Client: Which surface of the target does this nanobody cover?

Consultant: It covers a highly charged patch of strands and adjoining loops on large ribosomal subunit protein bL21. All the structures and binding outcomes here are computed from modelled complexes, not measured.

Client: The target sequence is: MDKNIENKKFAIIKLAGTQLKVFEGKQYEVNKLDGKKGDTLEIKDVLLVSDGENTKLGTPLVEGSKVVLEITSQKKDDKIDVFKYKSKSRYRRSAGHRSLISRVSVKEIV

The starting nanobody is: EVQLLESGGGEVQPGGSLRLSCAASGFTFGLYAMSWYRQAPGKQREWVSTIYLGDSTEYAESVKGRFTISRDNAKNTLYLQMSSLRAEDTAVYYCAKRGGFYTGGESEQYLYWGQGTLVTVKP

Co-folded model of the target and the binder:
Amino acid sequence: MDKNIENKKFAIIKLAGTQLKVFEGKQYEVNKLDGKKGDTLEIKDVLLVSDGENTKLGTPLVEGSKVVLEITSQKKDDKIDVFKYKSKSRYRRSAGHRSLISRVSVKEIV
Amino acid sequence: EVQLLESGGGEVQPGGSLRLSCAASGFTFGLYAMSWYRQAPGKQREWVSTIYLGDSTEYAESVKGRFTISRDNAKNTLYLQMSSLRAEDTAVYYCAKRGGFYTGGESEQYLYWGQGTLVTVKP
């Protein structure tokens, strides 16, 4: 257990088809997002935000809140992207194509 | 609300140098990648350089070694130091803010542009 769990702001967000509990400064792997390495995305789908003392629960979203992410890695999938557009049967070949992942770093929870 | 104001353009001889500046406002400057683009007469706008969070940099092949992107987050200012200028560098240079939104299960990427500053390298 991390001793600083009580000390950090976190949010629960909807991102890339899933719900995530995220902390500022932490990195996460998610289903691939649009954008390039180094791009910033502002996530408006915030379900809950907490500063460790106070919690805001969305109904369904916490209005005025956002999570600012940096895309820190996009897996190379140039050949996979071309292949997937060509045929449904080639889509099922699955020749080691696990390229639908982005890494993100949480820069700010507002 | 996002405002980008380029300056520092002008006329220069081949081999000369210029420093472009871009004053930015309306956003938290250090949380976004910033880019320079340029558009020569009759051509499409092309990417020149980007500075990312953490100040790593990337350059178009045509300008590597001659141009340096930098920024001052305390002054909300982006810079492009250009040296060894050539006739083909003649263009309007644009400052751009990079960013995107994720809402309702979709993401979108945007560039916000300034009005540009003209750089002319005389033949």

How do they meet?

Consultant: Numbering each chain sequentially, without an antibody scheme, the binder's CDR3 residues G100 and Y102 pair backbone to backbone with target T40, E42 and K44. CDR1 also touches T40 and E42, while CDR2 sits by target G38 and E70.

Client: Assuming the Y52E, G99R, Y102A variant were built, would it beat the starting design?

Consultant: Probably not; it is predicted to fall far short, with no reliable placement. In the starting binder, Y52 rests on target G38, G99 grazes T40, and Y102 lies against L15, L33 and I43 while hydrogen bonding to the A16 backbone. Stripping that ring from a hydrophobic patch is plausibly costly, though any of the three mutations could contribute.

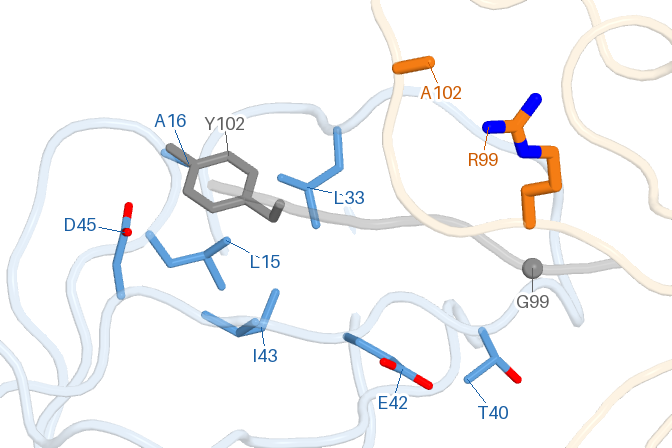
Y102A and G99R are overlaid on the earlier pose near target L15, T40 and I43, with old side chains gray, new ones orange and target residues blue. Only one of the repeated predictions is pictured each time, with dashes for its possible hydrogen bonds; the text follows the consensus of the predictions, so the two can differ.

Client: Does L53K with T103Y leave the binder's affinity intact?

Consultant: No, predicted affinity drops sharply. Binder L53 in CDR2 touches target E70 and K107, and T103 in CDR3 touches K44. Lysine might be repelled by K107, or tyrosine might crowd the loop, but the variant has no dependable pose to check.

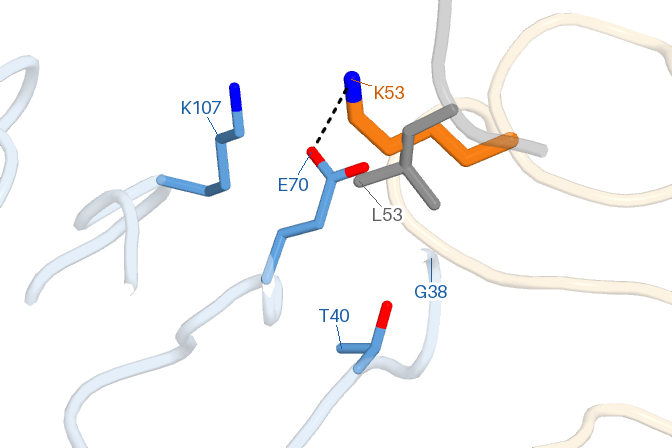
L53K is shown beside target E70 and K107.

Client: Does G100I with T103S leave binding intact?

Consultant: Yes, and it improves predicted binding, making this the incumbent, the design that subsequent mutations build on. Binder I100 keeps its backbone bonds to target T40 and E42 and adds packing against D39 and L41, while S103 still touches K44. Elsewhere, binder L53 gains a backbone bond to target G38 but leaves K107, and Y102 leaves target L33. Isoleucine probably fills space that glycine leaves empty, although this round doesn't separate the two mutations.

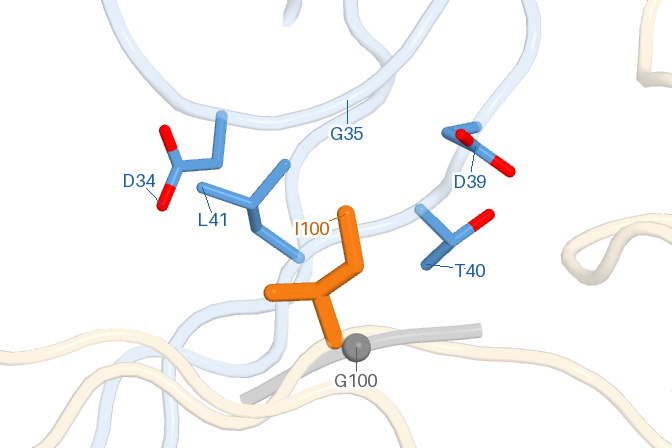
G100I is shown with target D39, T40 and L41.

Client: Suppose I introduce L31A, R98A and F101I. What happens to binding?

Consultant: Predicted binding decreases greatly, and no convincing complex forms. In the incumbent, CDR1's L31 touches target K107, while CDR3's R98 forms a salt bridge with D39 and F101 lies across E42 and K44. Alanine cannot supply that bridge, which is one plausible cause.

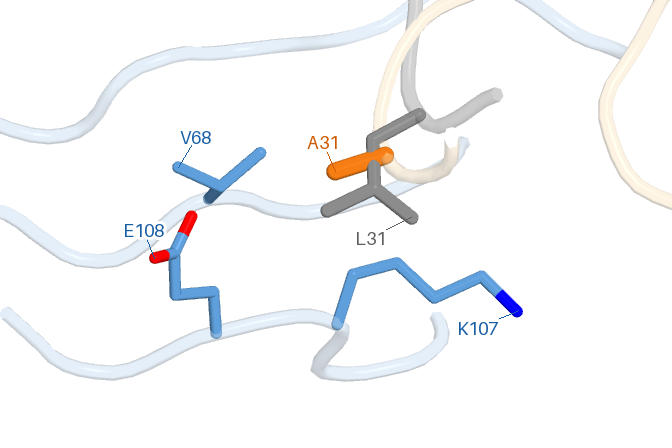
L31A is shown near target V68, K107 and E108.

Client: Would an I100E, Y102W variant beat the incumbent?

Consultant: Probably not; it is predicted to be far weaker, with its position unresolved. Binder I100 sits against target D39 and L41, where glutamate would meet a like charge and a hydrocarbon side chain. Tryptophan may also be too large for Y102's place beside target L15 and I43.

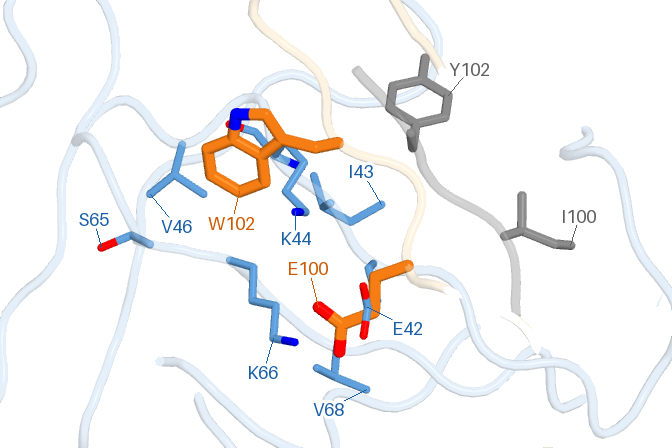
Y102W and I100E are overlaid on the earlier pose near target E42, I43 and K44.

Client: Is affinity preserved with L31Q and R98H?

Consultant: No, computed affinity falls steeply, and the model finds no firm pose. Glutamine could keep binder L31's backbone bond to target T40, but offers K107 a more polar surface. Histidine, shorter than arginine and mostly neutral, probably cannot maintain the salt bridge to target D39.

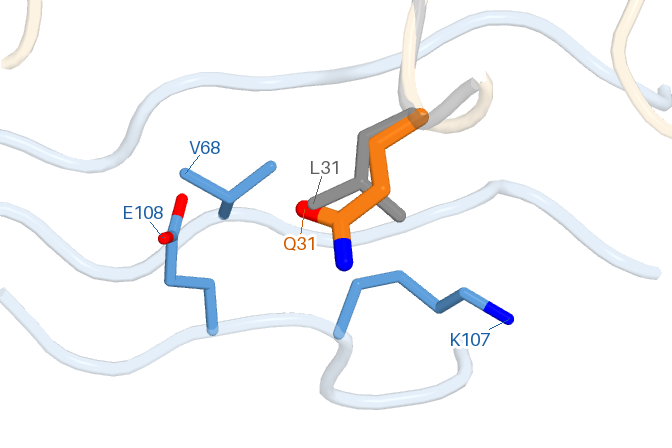
L31Q is overlaid on the earlier pose beside target K107 and E108.

Client: Do L53I and G104D leave binding intact?

Consultant: No, they badly impair predicted binding, though the binder still docks. Its I53 keeps the backbone bond to target G38 and the E70 contact, but stops packing against G38. In CDR3, D104 retains a backbone bond to target D45 while bringing negative charge beside it. That repulsion may contribute, as may the lost packing of binder Y52 on target D39 and binder E58 on target K36.

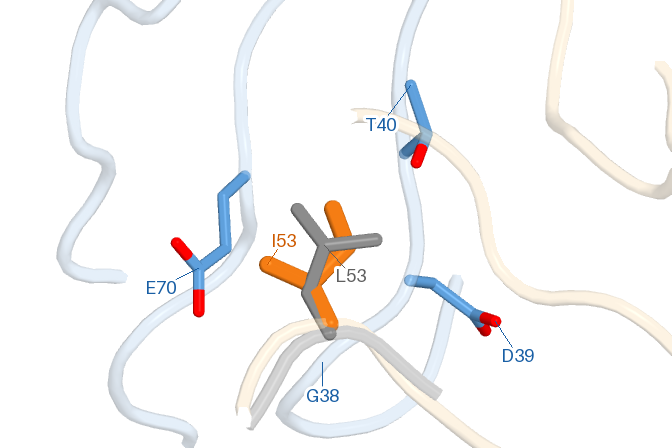
L53I is shown with target G38 and E70.

Client: What happens if I introduce Y32R and Y52N?

Consultant: Binding is expected to decrease heavily, with no trustworthy pose. In CDR1, Y32 lies against target T40 and E42 and hydrogen bonds to E42; in CDR2, Y52 covers target K36, G38 and D39. Arginine could in principle pair with E42, but neither replacement offers a broad ring, which may be what these surfaces need.

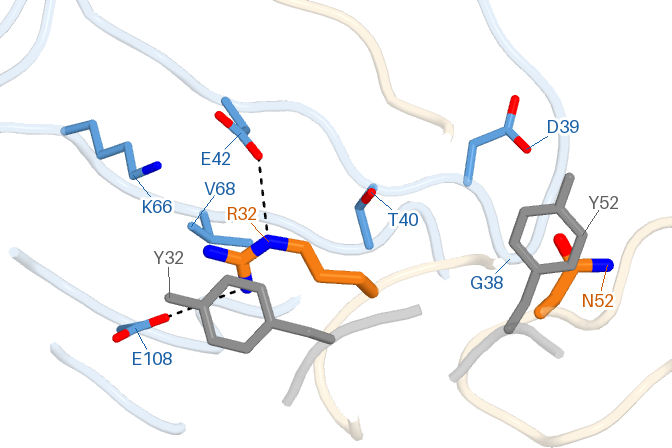
Y32R and Y52N are shown near target G38, D39, T40 and E42.

Client: If Y32H, F101H and Y102R were combined, would that outbind the incumbent?

Consultant: Probably not; the prediction is far worse and gives no settled complex. All three original binder residues contact target E42, and Y102 also reaches L15 and I43. Smaller, polar rings and a charge beside that hydrophobic pair probably undermine packing along the strand.

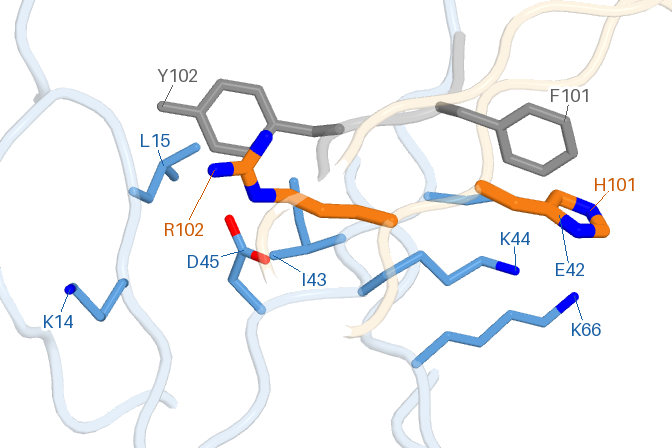
Y102R and F101H are overlaid on the earlier pose near target L15, E42, I43 and K44.

Client: Do L53N and S103N leave affinity intact?

Consultant: No, modelled affinity drops a long way. Yet binder N53 still bonds to target G38 and touches E70, N103 still touches target K44, and binder K97 gains a salt bridge to E42. Packing against G38 is lost, but the contacts don't explain so large a fall.

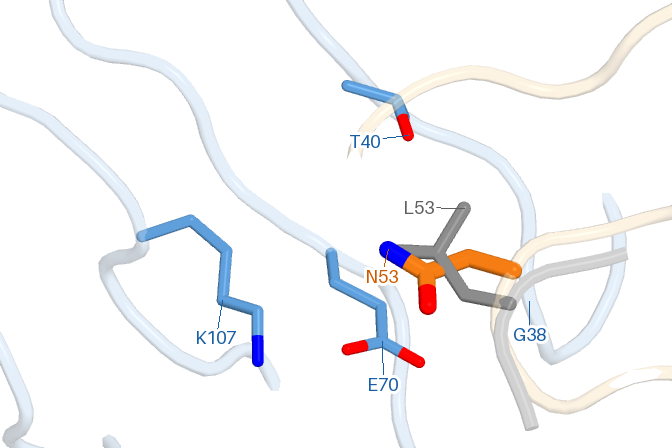
L53N is shown beside target G38 and E70.

Client: Does binding survive Y32S, L53A and R98H?

Consultant: No, it is severely impaired in the prediction, which leaves the docking uncertain. Serine probably cannot reproduce binder Y32's contacts with target T40 and E42, alanine offers less surface to G38 and E70, and histidine again threatens the D39 salt bridge. Their separate costs are unknown.

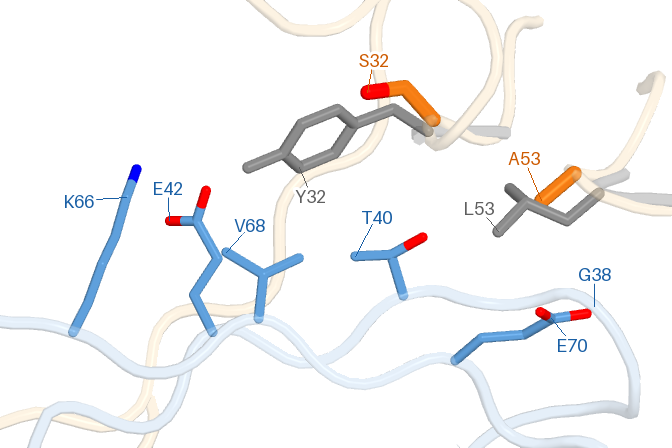
Y32S and L53A are overlaid on the earlier pose near target G38, T40, E42 and E70.

Client: Say I introduce Y32I, Y52R and Y102K. How does binding respond?

Consultant: Predicted binding decreases drastically, without a credible pose. Each binder loop loses a contacting tyrosine. Arginine would lie near the positive target K36, and lysine near hydrophobic L15 and I43, so misplaced charge may compound the lost packing.

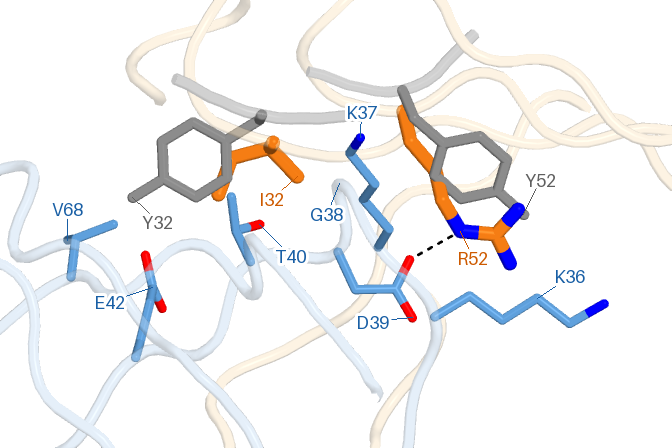
Y52R and Y32I are shown near target K36, D39, T40 and E42.

Client: Assuming the L31P, R98Q, I100L variant were built, would it beat the incumbent?

Consultant: Probably not; it is computed to trail far behind and cannot be placed reliably. Proline restricts the backbone and has no amide hydrogen, possibly disturbing binder L31's bond to target T40. Glutamine removes the charge facing target D39, and leucine reshapes the packing against D39 and L41.

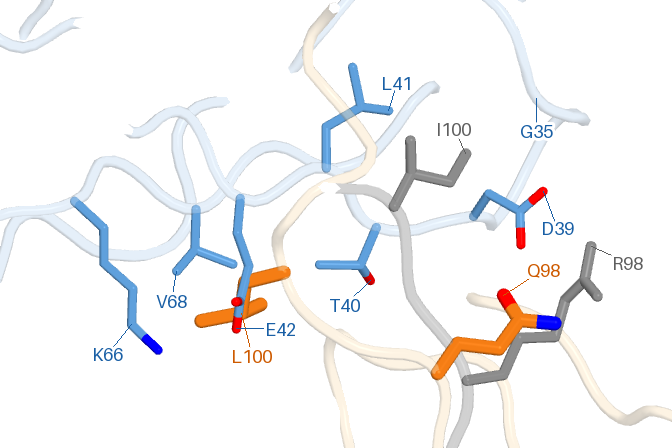
I100L and R98Q are overlaid on the earlier pose near target D39 and L41.

Client: Does E58D with Y102L leave the binder's affinity intact?

Consultant: No, expected affinity plunges, and no clear pose emerges. CDR2's E58 forms a salt bridge with target K36, which the shorter aspartate may not reach. Leucine keeps binder position 102 hydrophobic, but lacks both the ring and the hydroxyl that bonds to the target's A16 backbone.

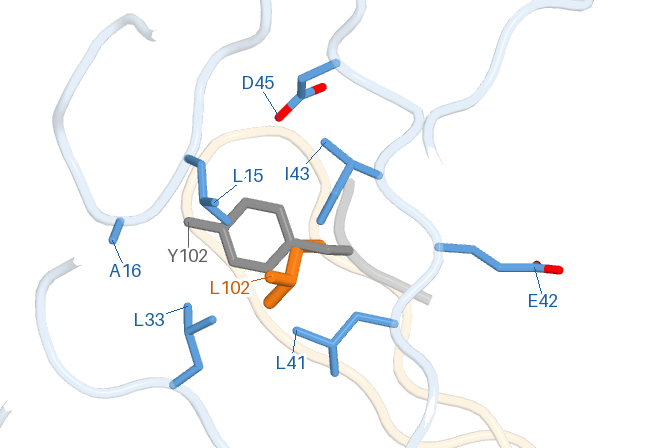
Y102L is shown with target L15, A16 and I43.

Client: Do R98E and F101I leave binding intact?

Consultant: No, predicted binding suffers greatly, with no secure placement. Reversing binder R98's charge would turn attraction to target D39 into repulsion. F101I alters the packing on target E42 and K44, but both rounds containing it so far also remove R98, so its own effect is unclear.

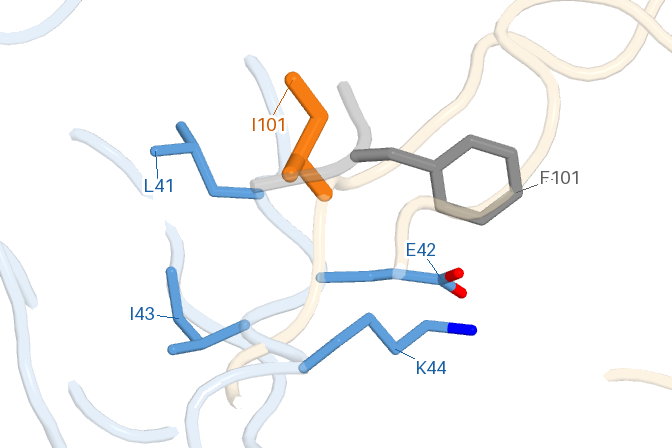
F101I is overlaid on the earlier pose beside target E42 and K44.

Client: What happens to binding with Y32S and S103E?

Consultant: It decreases steeply in the model, leaving no dependable complex. Glutamate at binder position 103 might seem suited to neighbouring target K44, but any attraction fails to rescue the variant. Losing Y32's packing and hydrogen bond at target E42 is a reasonable suspect.

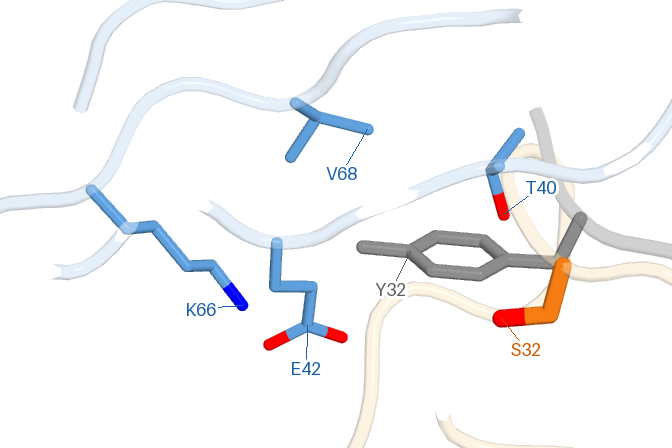
Y32S is shown near target T40, E42 and V68.

Client: Would an A33V, G99V variant beat the incumbent?

Consultant: Most likely, yes. It is predicted to bind better and becomes the incumbent. Both original binder residues only graze the target. Now V33 in CDR1 packs against target D39 and makes a backbone bond to T40, while V99 in CDR3 meets E42. Binder Y102 also gains target L33 and L41, switching its hydrogen bond from the A16 backbone to that of D34. The valines plausibly fill gaps along the strand, though neither earns the credit alone.

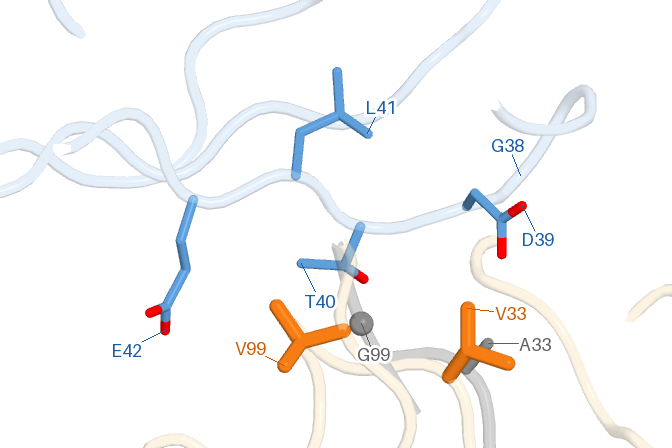
A33V and G99V are shown with target D39, T40 and E42.

Client: Do L53A, F101I and S107Y leave affinity unchanged?

Consultant: No, predicted affinity actually increases, and all three mutations are kept. In CDR3, S107 contacts only target D34, whereas Y107 lies against L33, D34 and L41 and bonds to the D34 backbone. Binder Y102 gives up L33 and D34 and bonds to target A16 again. Binder I101 retains the E42 and K44 contacts, while A53 keeps target E70 but loses G38.

The new ring's hydrophobic coverage may drive the gain, but it isn't tested alone. L53A and F101I also appear in much weaker variants, so a losing combination doesn't condemn each member.

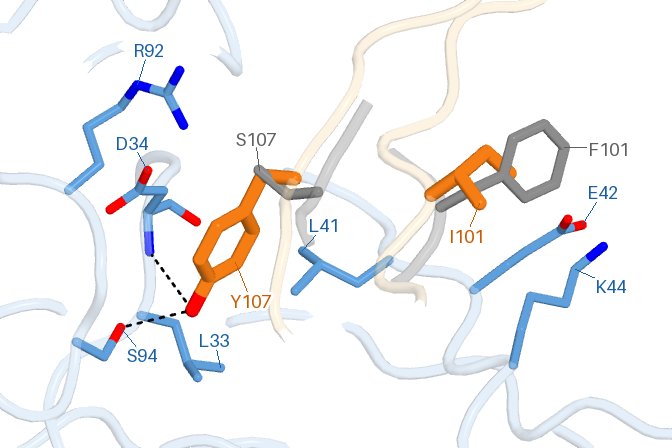
S107Y and F101I are shown near target L33, D34, L41 and K44, with the old binder overlaid on the new pose.

Client: Which design is best overall?

Consultant: This incumbent, which is predicted to bind far better than the start. It carries A33V, L53A, G99V, G100I, F101I, T103S and S107Y.

Its sequence is: EVQLLESGGGEVQPGGSLRLSCAASGFTFGLYVMSWYRQAPGKQREWVSTIYAGDSTEYAESVKGRFTISRDNAKNTLYLQMSSLRAEDTAVYYCAKRVIIYSGGEYEQYLYWGQGTLVTVKP

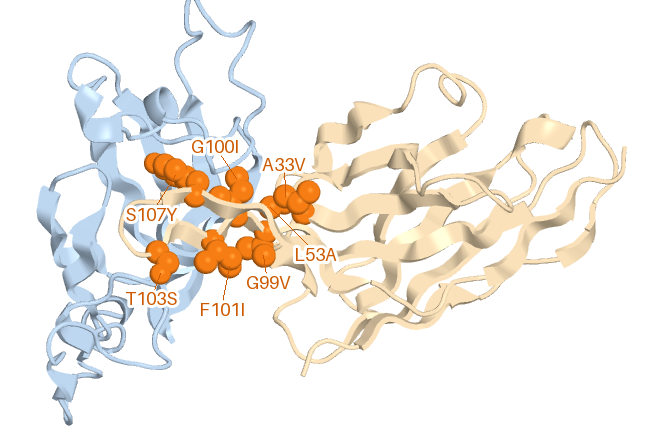
The final complex has the target in pale blue and the binder in pale orange, with side chains that differ from the start as orange spheres.

Client: What does this target want from a binder?

Consultant: The predictions favor backbone pairing from binder positions 100 and 102 to target T40, E42 and K44, surrounded by branched hydrophobic side chains: valine at 33 and 99, isoleucine at 100. They favor tyrosines at binder 102 and 107, whose rings cover target L15, I43, L33 and L41 while their hydroxyls bond to backbone. They also support keeping binder Y32 and Y52, with R98 opposite target D39 and E58 opposite target K36. Binder position 101 can take phenylalanine or isoleucine, and 53 leucine or alanine, in suitable combinations.

They disfavor replacing binder Y32, Y52 or Y102, removing R98's charge, enlarging position 103 beyond threonine, and placing acidic side chains beside target D39 or D45. Because every round combines mutations, each of these preferences remains an inference.